Q: A phenylalanine sits among acidic residues on a helix of bacterial adenylyl-sulfate kinase. How does a nanobody approach it?

The target is: MSNIHPHATLPRQDKETLLGQSGVVLWFCGLSGSGKSTVAAGVERVLHQQGRFTIRLDGDNLRTGLNANLSFGDDDRLENIRRTAELAKILSQNGVIVLCSLITPRGIHRDLARGIIGPDFAEVYVKASYAACEARDVKGLYAKAAKGEVAHFTGRDSSFEEPQHADLVIDTEKLSVEDAVFEVLEFLSSRNAPV

The starting nanobody is: EVQVVESGGGLVQPGGSLRLSCAASGFSSSTRILNMGWYRQAPGNQHERVAIINSNGSANYPDSVKGRFTISRDNAKNTGYLQMNSLKSEDTAVYYCATFALFPGLTVYNYWGQGTQVTVSS

Modelled complex:
């Protein structure tokens, strides 16, 4: 702690009353190609059609602005997660439903985000095997990694540590997108009642 | 064809009770009903939501009816219920059931019933 003295802001409850909703952070983790962004986008679409206010924090999108100065090395990956978690915290403490989609391959990454965000944090593990993600190869990244054209590729050059404490597990090898979105919405409903 | 039909309205004395039912039918097996809600409208007023329940049973109420109204649902029958106790004259309105359904392609549609009259009068 330094000489920083935070200014008071309106209470969270005032913001949540204005919005007619409660803040929460859904942190979608999993391999590239596991379906994180697809499921998050589906949840966003449904919540929006229901009149709920949401914000998506997508790792790739953040690197086009807020995190544009960050590489994919270990220190910068950690800083990317720290920044994203701090932003998610600000948003959820003001009543926003935040949908984060980041690989977050190591338990320490997910623990950092959980520690920063606190009680609003919910870990959604979007599960698919490396082989399934490789077969999908949505961004062509698995093909590039096989040719050695991508450094630090998760699952090939470094491991993905499967979450032991996920709040929700979504197996996209077993569930359709619609079923996956429904399960996330059910989970959210039990935690974040509509107005 | 999707249909939402309310029943159970009527005339009741102040302090009395009514139970409204909302039957939703005509959905395909690929369609999911997310929320069911009850709304009411007195003449000259806009719709007021008086209860909403999600598919896992979590319910919410405005202060005007909290403690007096209870919403429930039977997911197997796609039927919702509104138990209204300690009724007051200001509860007089047409009561509408609404269902919020998720269709393939991640589209939500809202389906409304035709309404059922509730009149609280001595």
């Amino acid at each position: 702690m330094s000489n920083i003295h935070p200014h008071a802001t309106l209470p969270r409850q005032d913001k949540e009353t204005l919005l007619g909703q409660s803040g929460v952070v859904l942190w979608f983790c999993g391999l590239s190609g596991s379906g994180k962004s697809t499921v998050a986008a589906g949840v966003e679409r449904v919540l929006h059609q229901q009149g709920r206010f949401t914000i998506r924090l997508d790792g790739d999108n953040l690197r086009t602005g807020l995190n544009a100065n960050l590489s994919f090395g270990d220190d910068d990956r950690l800083e990317n997660i720290r920044r994203t978690a701090e932003l998610a915290k600000i948003l959820s403490q003001n009543g926003v439903i935040v949908l984060c989609s980041l690989i977050t391959p190591r338990g320490i990454h997910r623990d950092l985000a959980r520690g920063i965000i606190g009680p609003d944090f919910a870990e959604v593990y979007v599960k698919a095997s490396y082989a399934a993600c490789e077969a999908r190869d949505v961004k062509g990244l698995y093909a590039k990694a096989a040719k050695g054209e991508v450094a630090h590729f998760t699952g090939r050059d470094s491991s993905f540590e499967e979450p032991q404490h996920a709040d929700l597990v979504i197996d996209t090898e077993k569930l359709s997108v619609e079923d996956a979105v429904f399960e996330v919405l059910e989970f959210l409903s039990s935690r974040n009642a509509p107005v | 064809e999707v249909q939402v039909v309310e029943s159970g309205g009527g005339l009741v004395q102040p302090g009395g009770s009514l139970r409204l039912s909302c039957a939703a039918s005509g959905f395909s097996s690929s369609t999911r009903i997310l929320n069911m809600g009850w709304y009411r409208q007195a003449p000259g007023n806009q719709h007021e939501r008086v209860a909403i329940i999600n598919s896992n049973g979590s319910a919410n109420y405005p202060d005007s009816v909290k403690g007096r109204f209870t919403i429930s649902r039977d997911n197997a029958k796609n039927t919702g219920y509104l138990q209204m106790n300690s009724l007051k004259s200001e509860d007089t309105a047409v009561y509408y059931c609404a269902t919020f359904a998720l269709f393939p392609g991640l589209t939500v549609y809202n389906y409304w019933g035709q309404g059922t009259q509730v009149t609280v009068s001595s």

A: Numbering each chain sequentially, that is target F182, and binder R32 and L34 in CDR1 rest against it. CDR2 meets target E186 and S189, while CDR3 reaches the neighbouring helix bearing V46 and Q49. All structures and binding effects here are computed, with no experimental measurements behind them.

Q: The first design is T107I, in CDR3, where the threonine only grazes target Q49. My claim is that it and the start are predicted to bind about equally. True or false?

A: True, about equally. The isoleucine brushes target R45 and Q49, probably too lightly to matter. The start remains the template, meaning the best design so far, on which each replacement is made.

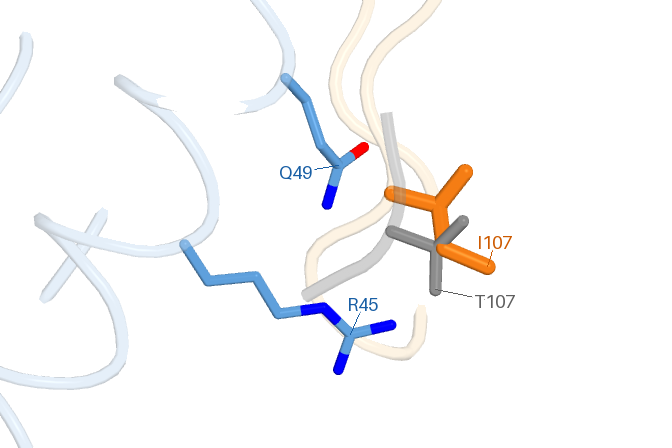
T107I is shown beside target R45 and Q49, with the old side chain gray, the new one orange and target residues blue. In every panel, a dashed line is a polar contact in that particular model; the text follows the consensus of the predictions, so the two can differ.

Q: Binder L106 in CDR3 nestles against target G42, E178 and V181. Is L106Q an upgrade?

A: No, a predicted downgrade, so the template stays. The variant cannot be placed reliably on the target. A polar amide probably suits this largely nonpolar spot between helices less well than leucine.

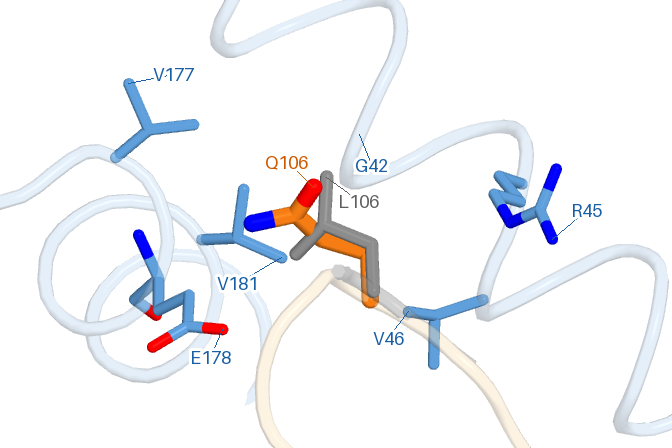
L106Q is shown among target G42, V46, E178 and V181.

Q: Also in CDR3, L102 skims target V46, and the backbone of G105 hydrogen-bonds to target E178. True or false: L102D/G105S is expected to bind less well than the template.

A: True, and neither replacement is kept. No dependable binding geometry emerges. Aspartate may put charge beside a nonpolar surface, or serine may disturb a turn that needs glycine, but the two effects cannot be separated.

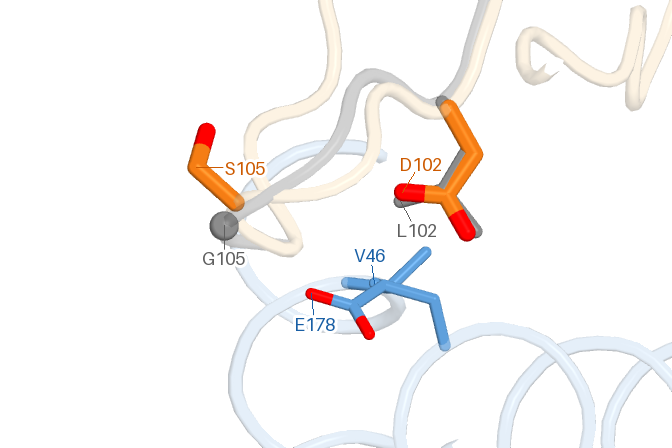
L102D/G105S is laid onto the template's pose, near target V46 and E178.

Q: Binder I33 in CDR1 has only glancing contact with target F182. Where does I33P stand relative to the template?

A: Behind it in predicted binding, so isoleucine stays. There is no trustworthy pose to read contacts from. Proline restricts the backbone and removes its amide hydrogen, which could displace the binder's neighbouring R32 and L34.

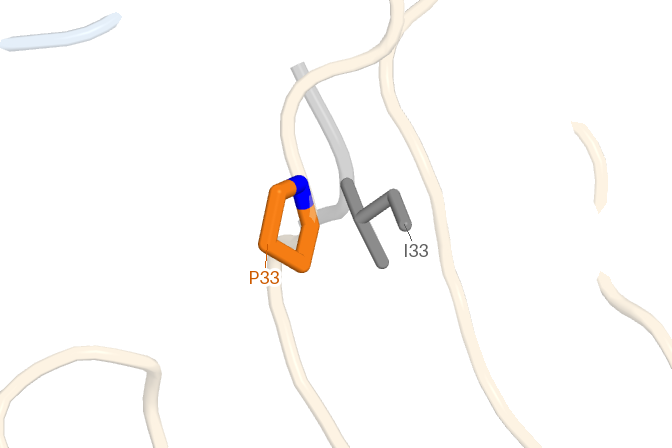
I33P is shown with no target residue close enough to draw.

Q: In CDR2, N54 hydrogen-bonds to target S189 and lies against it, while S55 hydrogen-bonds to target E186. Suppose I claim that N54Q/S55G and the template bind about equally.

A: The predictions agree, and the template is unchanged. Binder Q54 still leans on target S189, and G55 just reaches target E186. Both hydrogen bonds disappear, so they may add little here, or something offsets their loss.

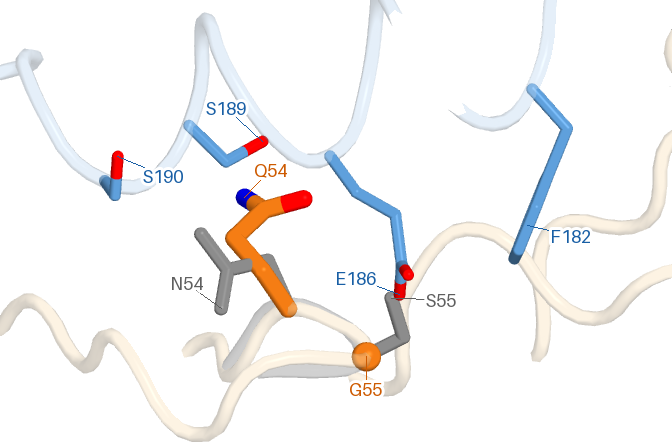
N54Q/S55G is shown with target F182, E186, S189 and S190.

Q: Binder I52 in CDR2 lightly touches P194 and V195 in the target's tail. Is I52L an upgrade?

A: No, more of a sidegrade as modelled, and it is not adopted. Leucine settles against target P194, but rearranging nonpolar contact at a possibly mobile chain end seems to gain little.

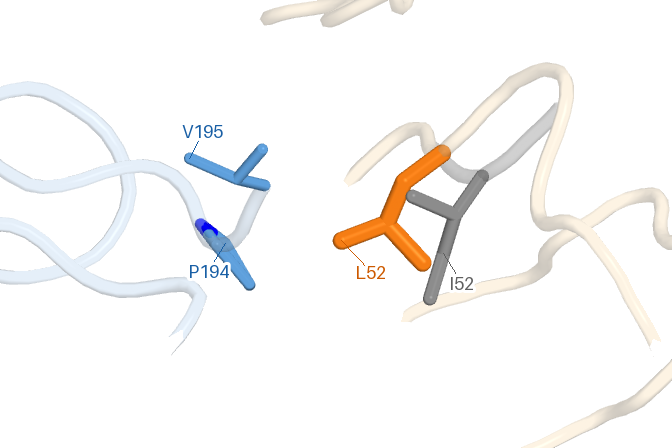
I52L is shown next to target P194 and V195.

Q: Back to binder L106, seated against target G42, E178 and V181. True or false: with L106Y, the nanobody no longer binds as well as the template.

A: True, it is predicted to bind less well, so leucine remains. Its placement is again uncertain. Tyrosine is bulkier and glutamine more polar, suggesting that this spot prefers a moderately sized aliphatic side chain.

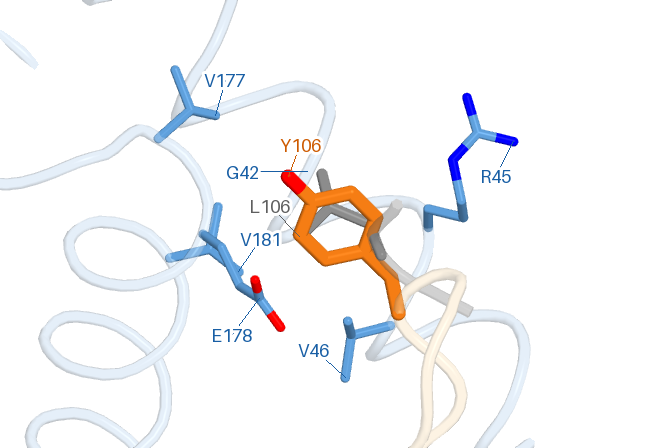
L106Y is shown among target G42, V46, E178 and V181.

Q: Binder V108 in CDR3 rests on target V46 and Q49, with a backbone hydrogen bond to the latter. Where does V108S stand?

A: Ahead in predicted binding, and it becomes the template. Serine keeps the backbone bond and adds hydrogen bonds to target Q49 and Q50, whose amides likely suit a small hydroxyl. Elsewhere, binder L34 gains contact with target E186, and L102 with target V46. Binder N54 loses its bond to target S189, and L106 its contact with target G42.

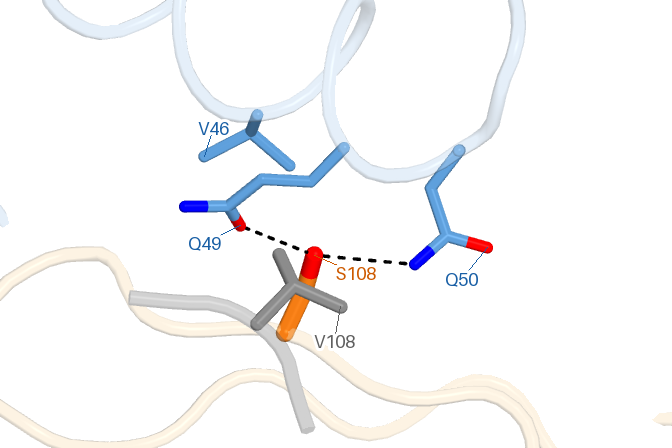
V108S is shown with target V46, Q49 and Q50.

Q: In this template, N56 in CDR2 only brushes target E186 and S190. I claim that N56K leaves predicted binding about the same. True or false?

A: False; it is predicted to bind better, and N56K joins the template. Lysine forms a salt bridge with target E183, and its reach and positive charge plausibly suit this acidic stretch. Binder N54 also gains a hydrogen bond to the backbone of target E186, while binder N60 loses contact with target A193.

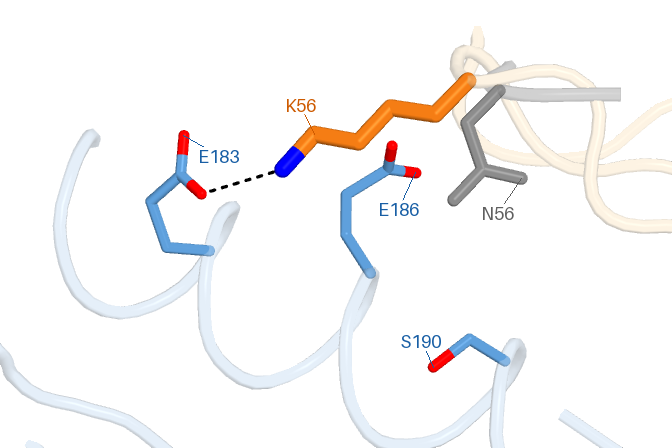
N56K is shown near target E183, E186 and S190.

Q: Binder N110 in CDR3 hydrogen-bonds to target Q50. Is N110D an upgrade?

A: No, a computed sidegrade, so asparagine stays. Aspartate makes no lasting target contact. Binder S108 loses a hydrogen bond to target Q49 and L34 loses contact with target E186, while N60 regains target A193. These changes do not clearly explain the tie.

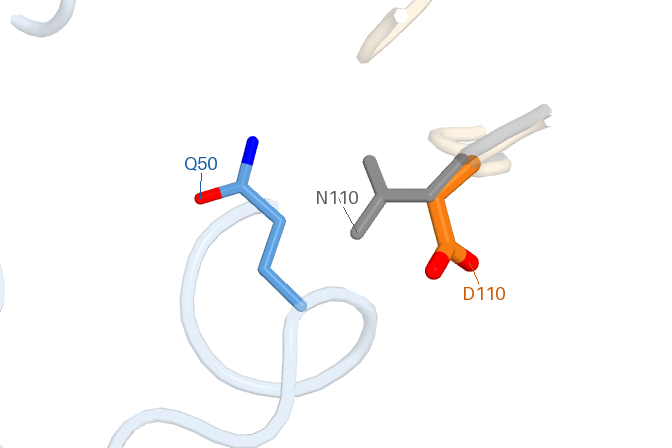
N110D is shown beside target Q50.

Q: Binder L34 lies against target F182, L185 and E186, and binder S55 hydrogen-bonds to that same glutamate. True or false: L34I/S55G binds less well than the template.

A: False; it is expected to bind better, and both replacements enter the template. Isoleucine touches the same residues, and glycine bonds to target E186 through its backbone. Binder N35 gains contact with target S189, while G105 loses a backbone bond to target R45. Different branching and a more flexible CDR2 may improve the fit, but neither replacement appears alone, so the credit belongs to the pair.

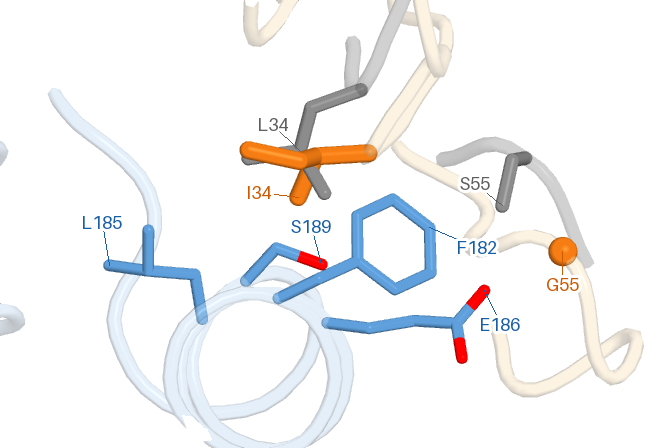
L34I/S55G is shown with target F182, L185, E186 and S189.

Q: Binder I34 now covers target F182, L185 and E186. Where does I34N stand relative to the template?

A: Far behind in predicted binding, so isoleucine is retained. Asparagine hydrogen-bonds to target E186 but gives up the nonpolar packing, the likely cause. Among other shifts, binder F100 leaves target V46 and Q50 for P194, suggesting that the whole interface is disturbed.

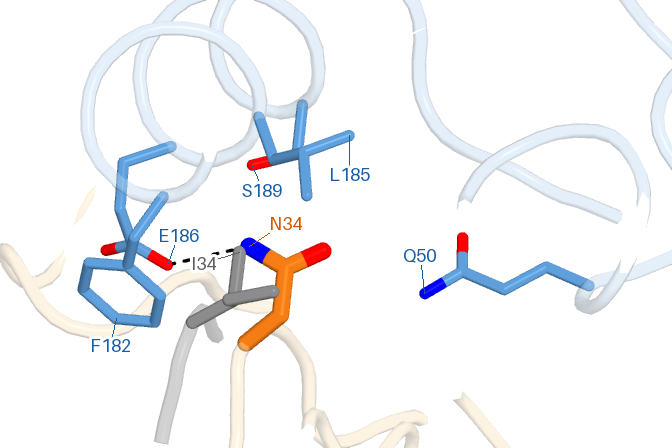
I34N is shown with target Q50, F182, L185, E186 and S189.

Q: In CDR3, F100 presses on target V46 and Q50, and S108 hydrogen-bonds to target Q49 and Q50. My claim is that F100Y/S108H and the template bind about equally.

A: False; it is predicted to bind far worse and is set aside. Tyrosine keeps target Q50 but loses V46. Histidine lies against target V46, Q49 and Q50, hydrogen-bonding to Q49. Binder L102 and L106 both lose target V46, and L106 loses a backbone bond to target Q49. The larger side chains may crowd the loop, though either could be responsible.

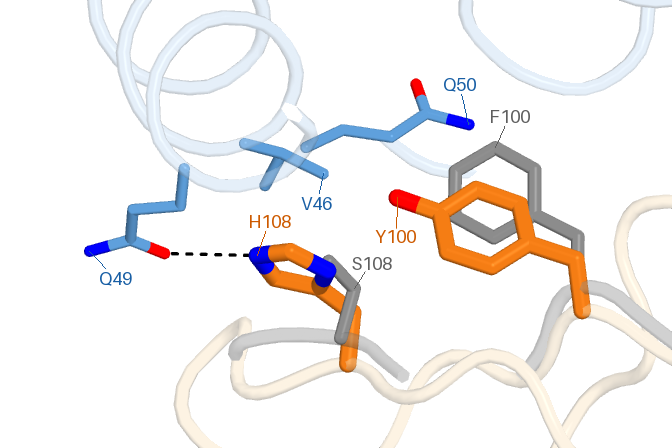
F100Y/S108H is shown with target V46, Q49 and Q50.

Q: Binder I33 grazes target F182, while F100 sits on target V46 and Q50. Is I33W/F100Y an upgrade?

A: No, a large predicted downgrade, and the template holds. Tryptophan still hardly meets target F182, and tyrosine again keeps target Q50 without V46. Both designs containing F100Y fare badly, which casts suspicion on its added hydroxyl, but neither isolates it.

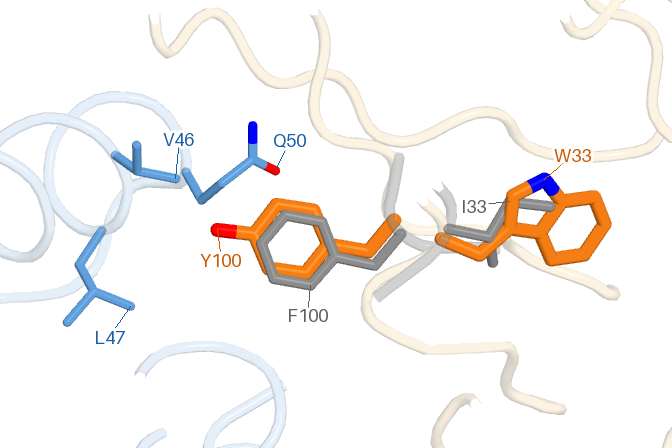
I33W/F100Y is shown with target V46, L47 and Q50.

Q: Binder S58 in CDR2 just reaches target S190. True or false: S58T weakens predicted binding.

A: False; it is modelled to bind just as well, and serine stays. Threonine makes fuller contact with target S190, apparently too peripheral to help.

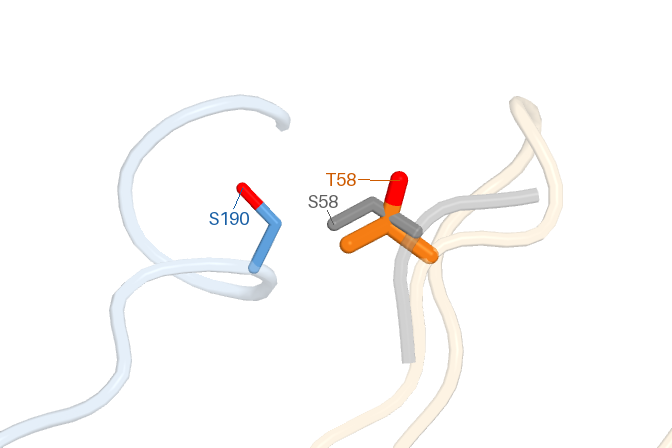
S58T is shown beside target S190.

Q: Binder K56 has its salt bridge to target E183. Where does K56D stand?

A: Behind the template in predicted binding, so lysine is kept. Aspartate loses the bridge and only skims target E186 and S190. Binder N54 shifts from target E186 to S189, which binder N35 no longer contacts. With lysine ahead of both asparagine and aspartate, charge complementarity is the likely explanation.

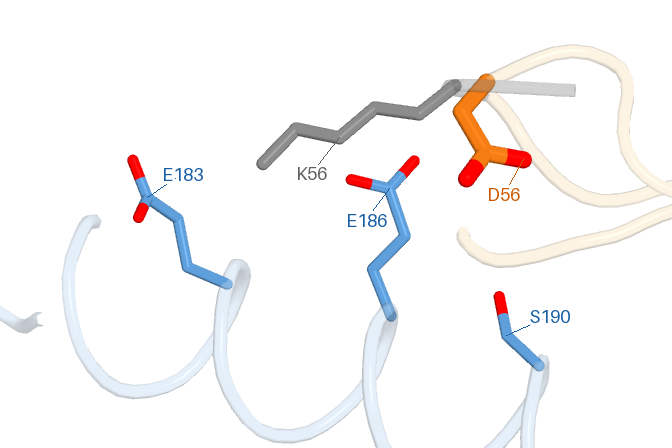
K56D is shown near target E183, E186 and S190.

Q: Binder S58 still has its faint contact with target S190. I claim that S58D and the template bind about equally. True or false?

A: True, as computed, and the template is unchanged. Aspartate rests against target S190 as threonine does, so this position seems tolerant of small polar side chains, even a charged one.

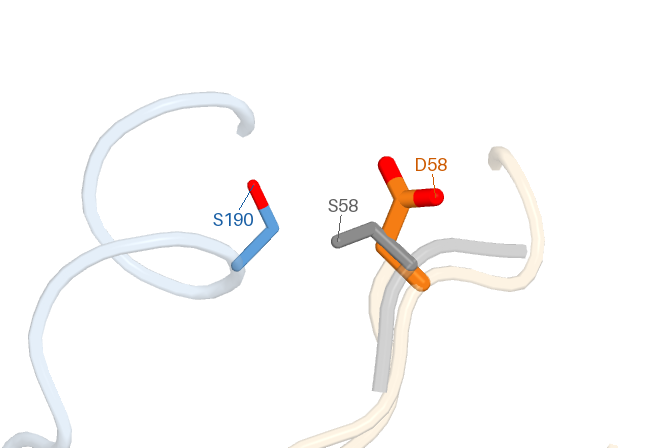
S58D is shown beside target S190.

Q: Which design ranks highest overall?

A: L34I/S55G/N56K/V108S, predicted to bind far better than the start, with a confidently modelled interface.

Its sequence is: EVQVVESGGGLVQPGGSLRLSCAASGFSSSTRIINMGWYRQAPGNQHERVAIINGKGSANYPDSVKGRFTISRDNAKNTGYLQMNSLKSEDTAVYYCATFALFPGLTSYNYWGQGTQVTVSS

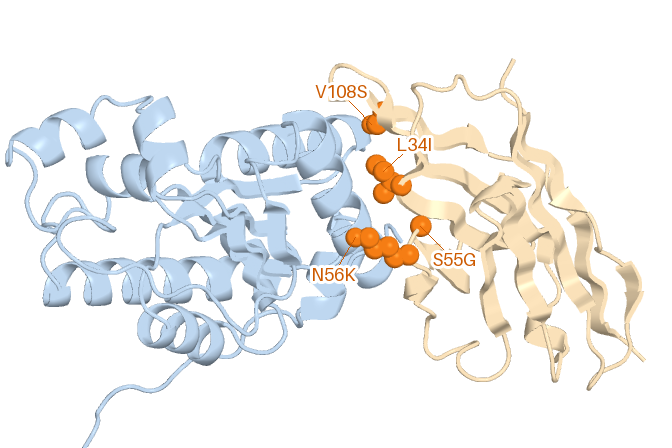
The whole final complex shows the target in pale blue and the binder in pale orange, with L34I/S55G/N56K/V108S as orange spheres.

Q: What does this target want from a binder?

A: The predictions favor a nonpolar core with polar partners around it. In the binder, that means aliphatic I34 against target F182 and L185, L106 against target V46 and V181, and F100 and L102 around target V46. Positive R32 and K56 pair with target D179 and E183, respectively. A small hydroxyl at binder 108 suits target Q49 and Q50, and glycine at 55 is favored together with I34.

They disfavor asparagine at binder 34, glutamine or tyrosine at 106, proline at 33 and aspartate at 56, along with the pairs L102D/G105S, F100Y/S108H and I33W/F100Y. The replacements at binder 52, 58, 107 and 110 change predicted binding little, so an extra contact at the rim is not by itself a reason to expect a gain.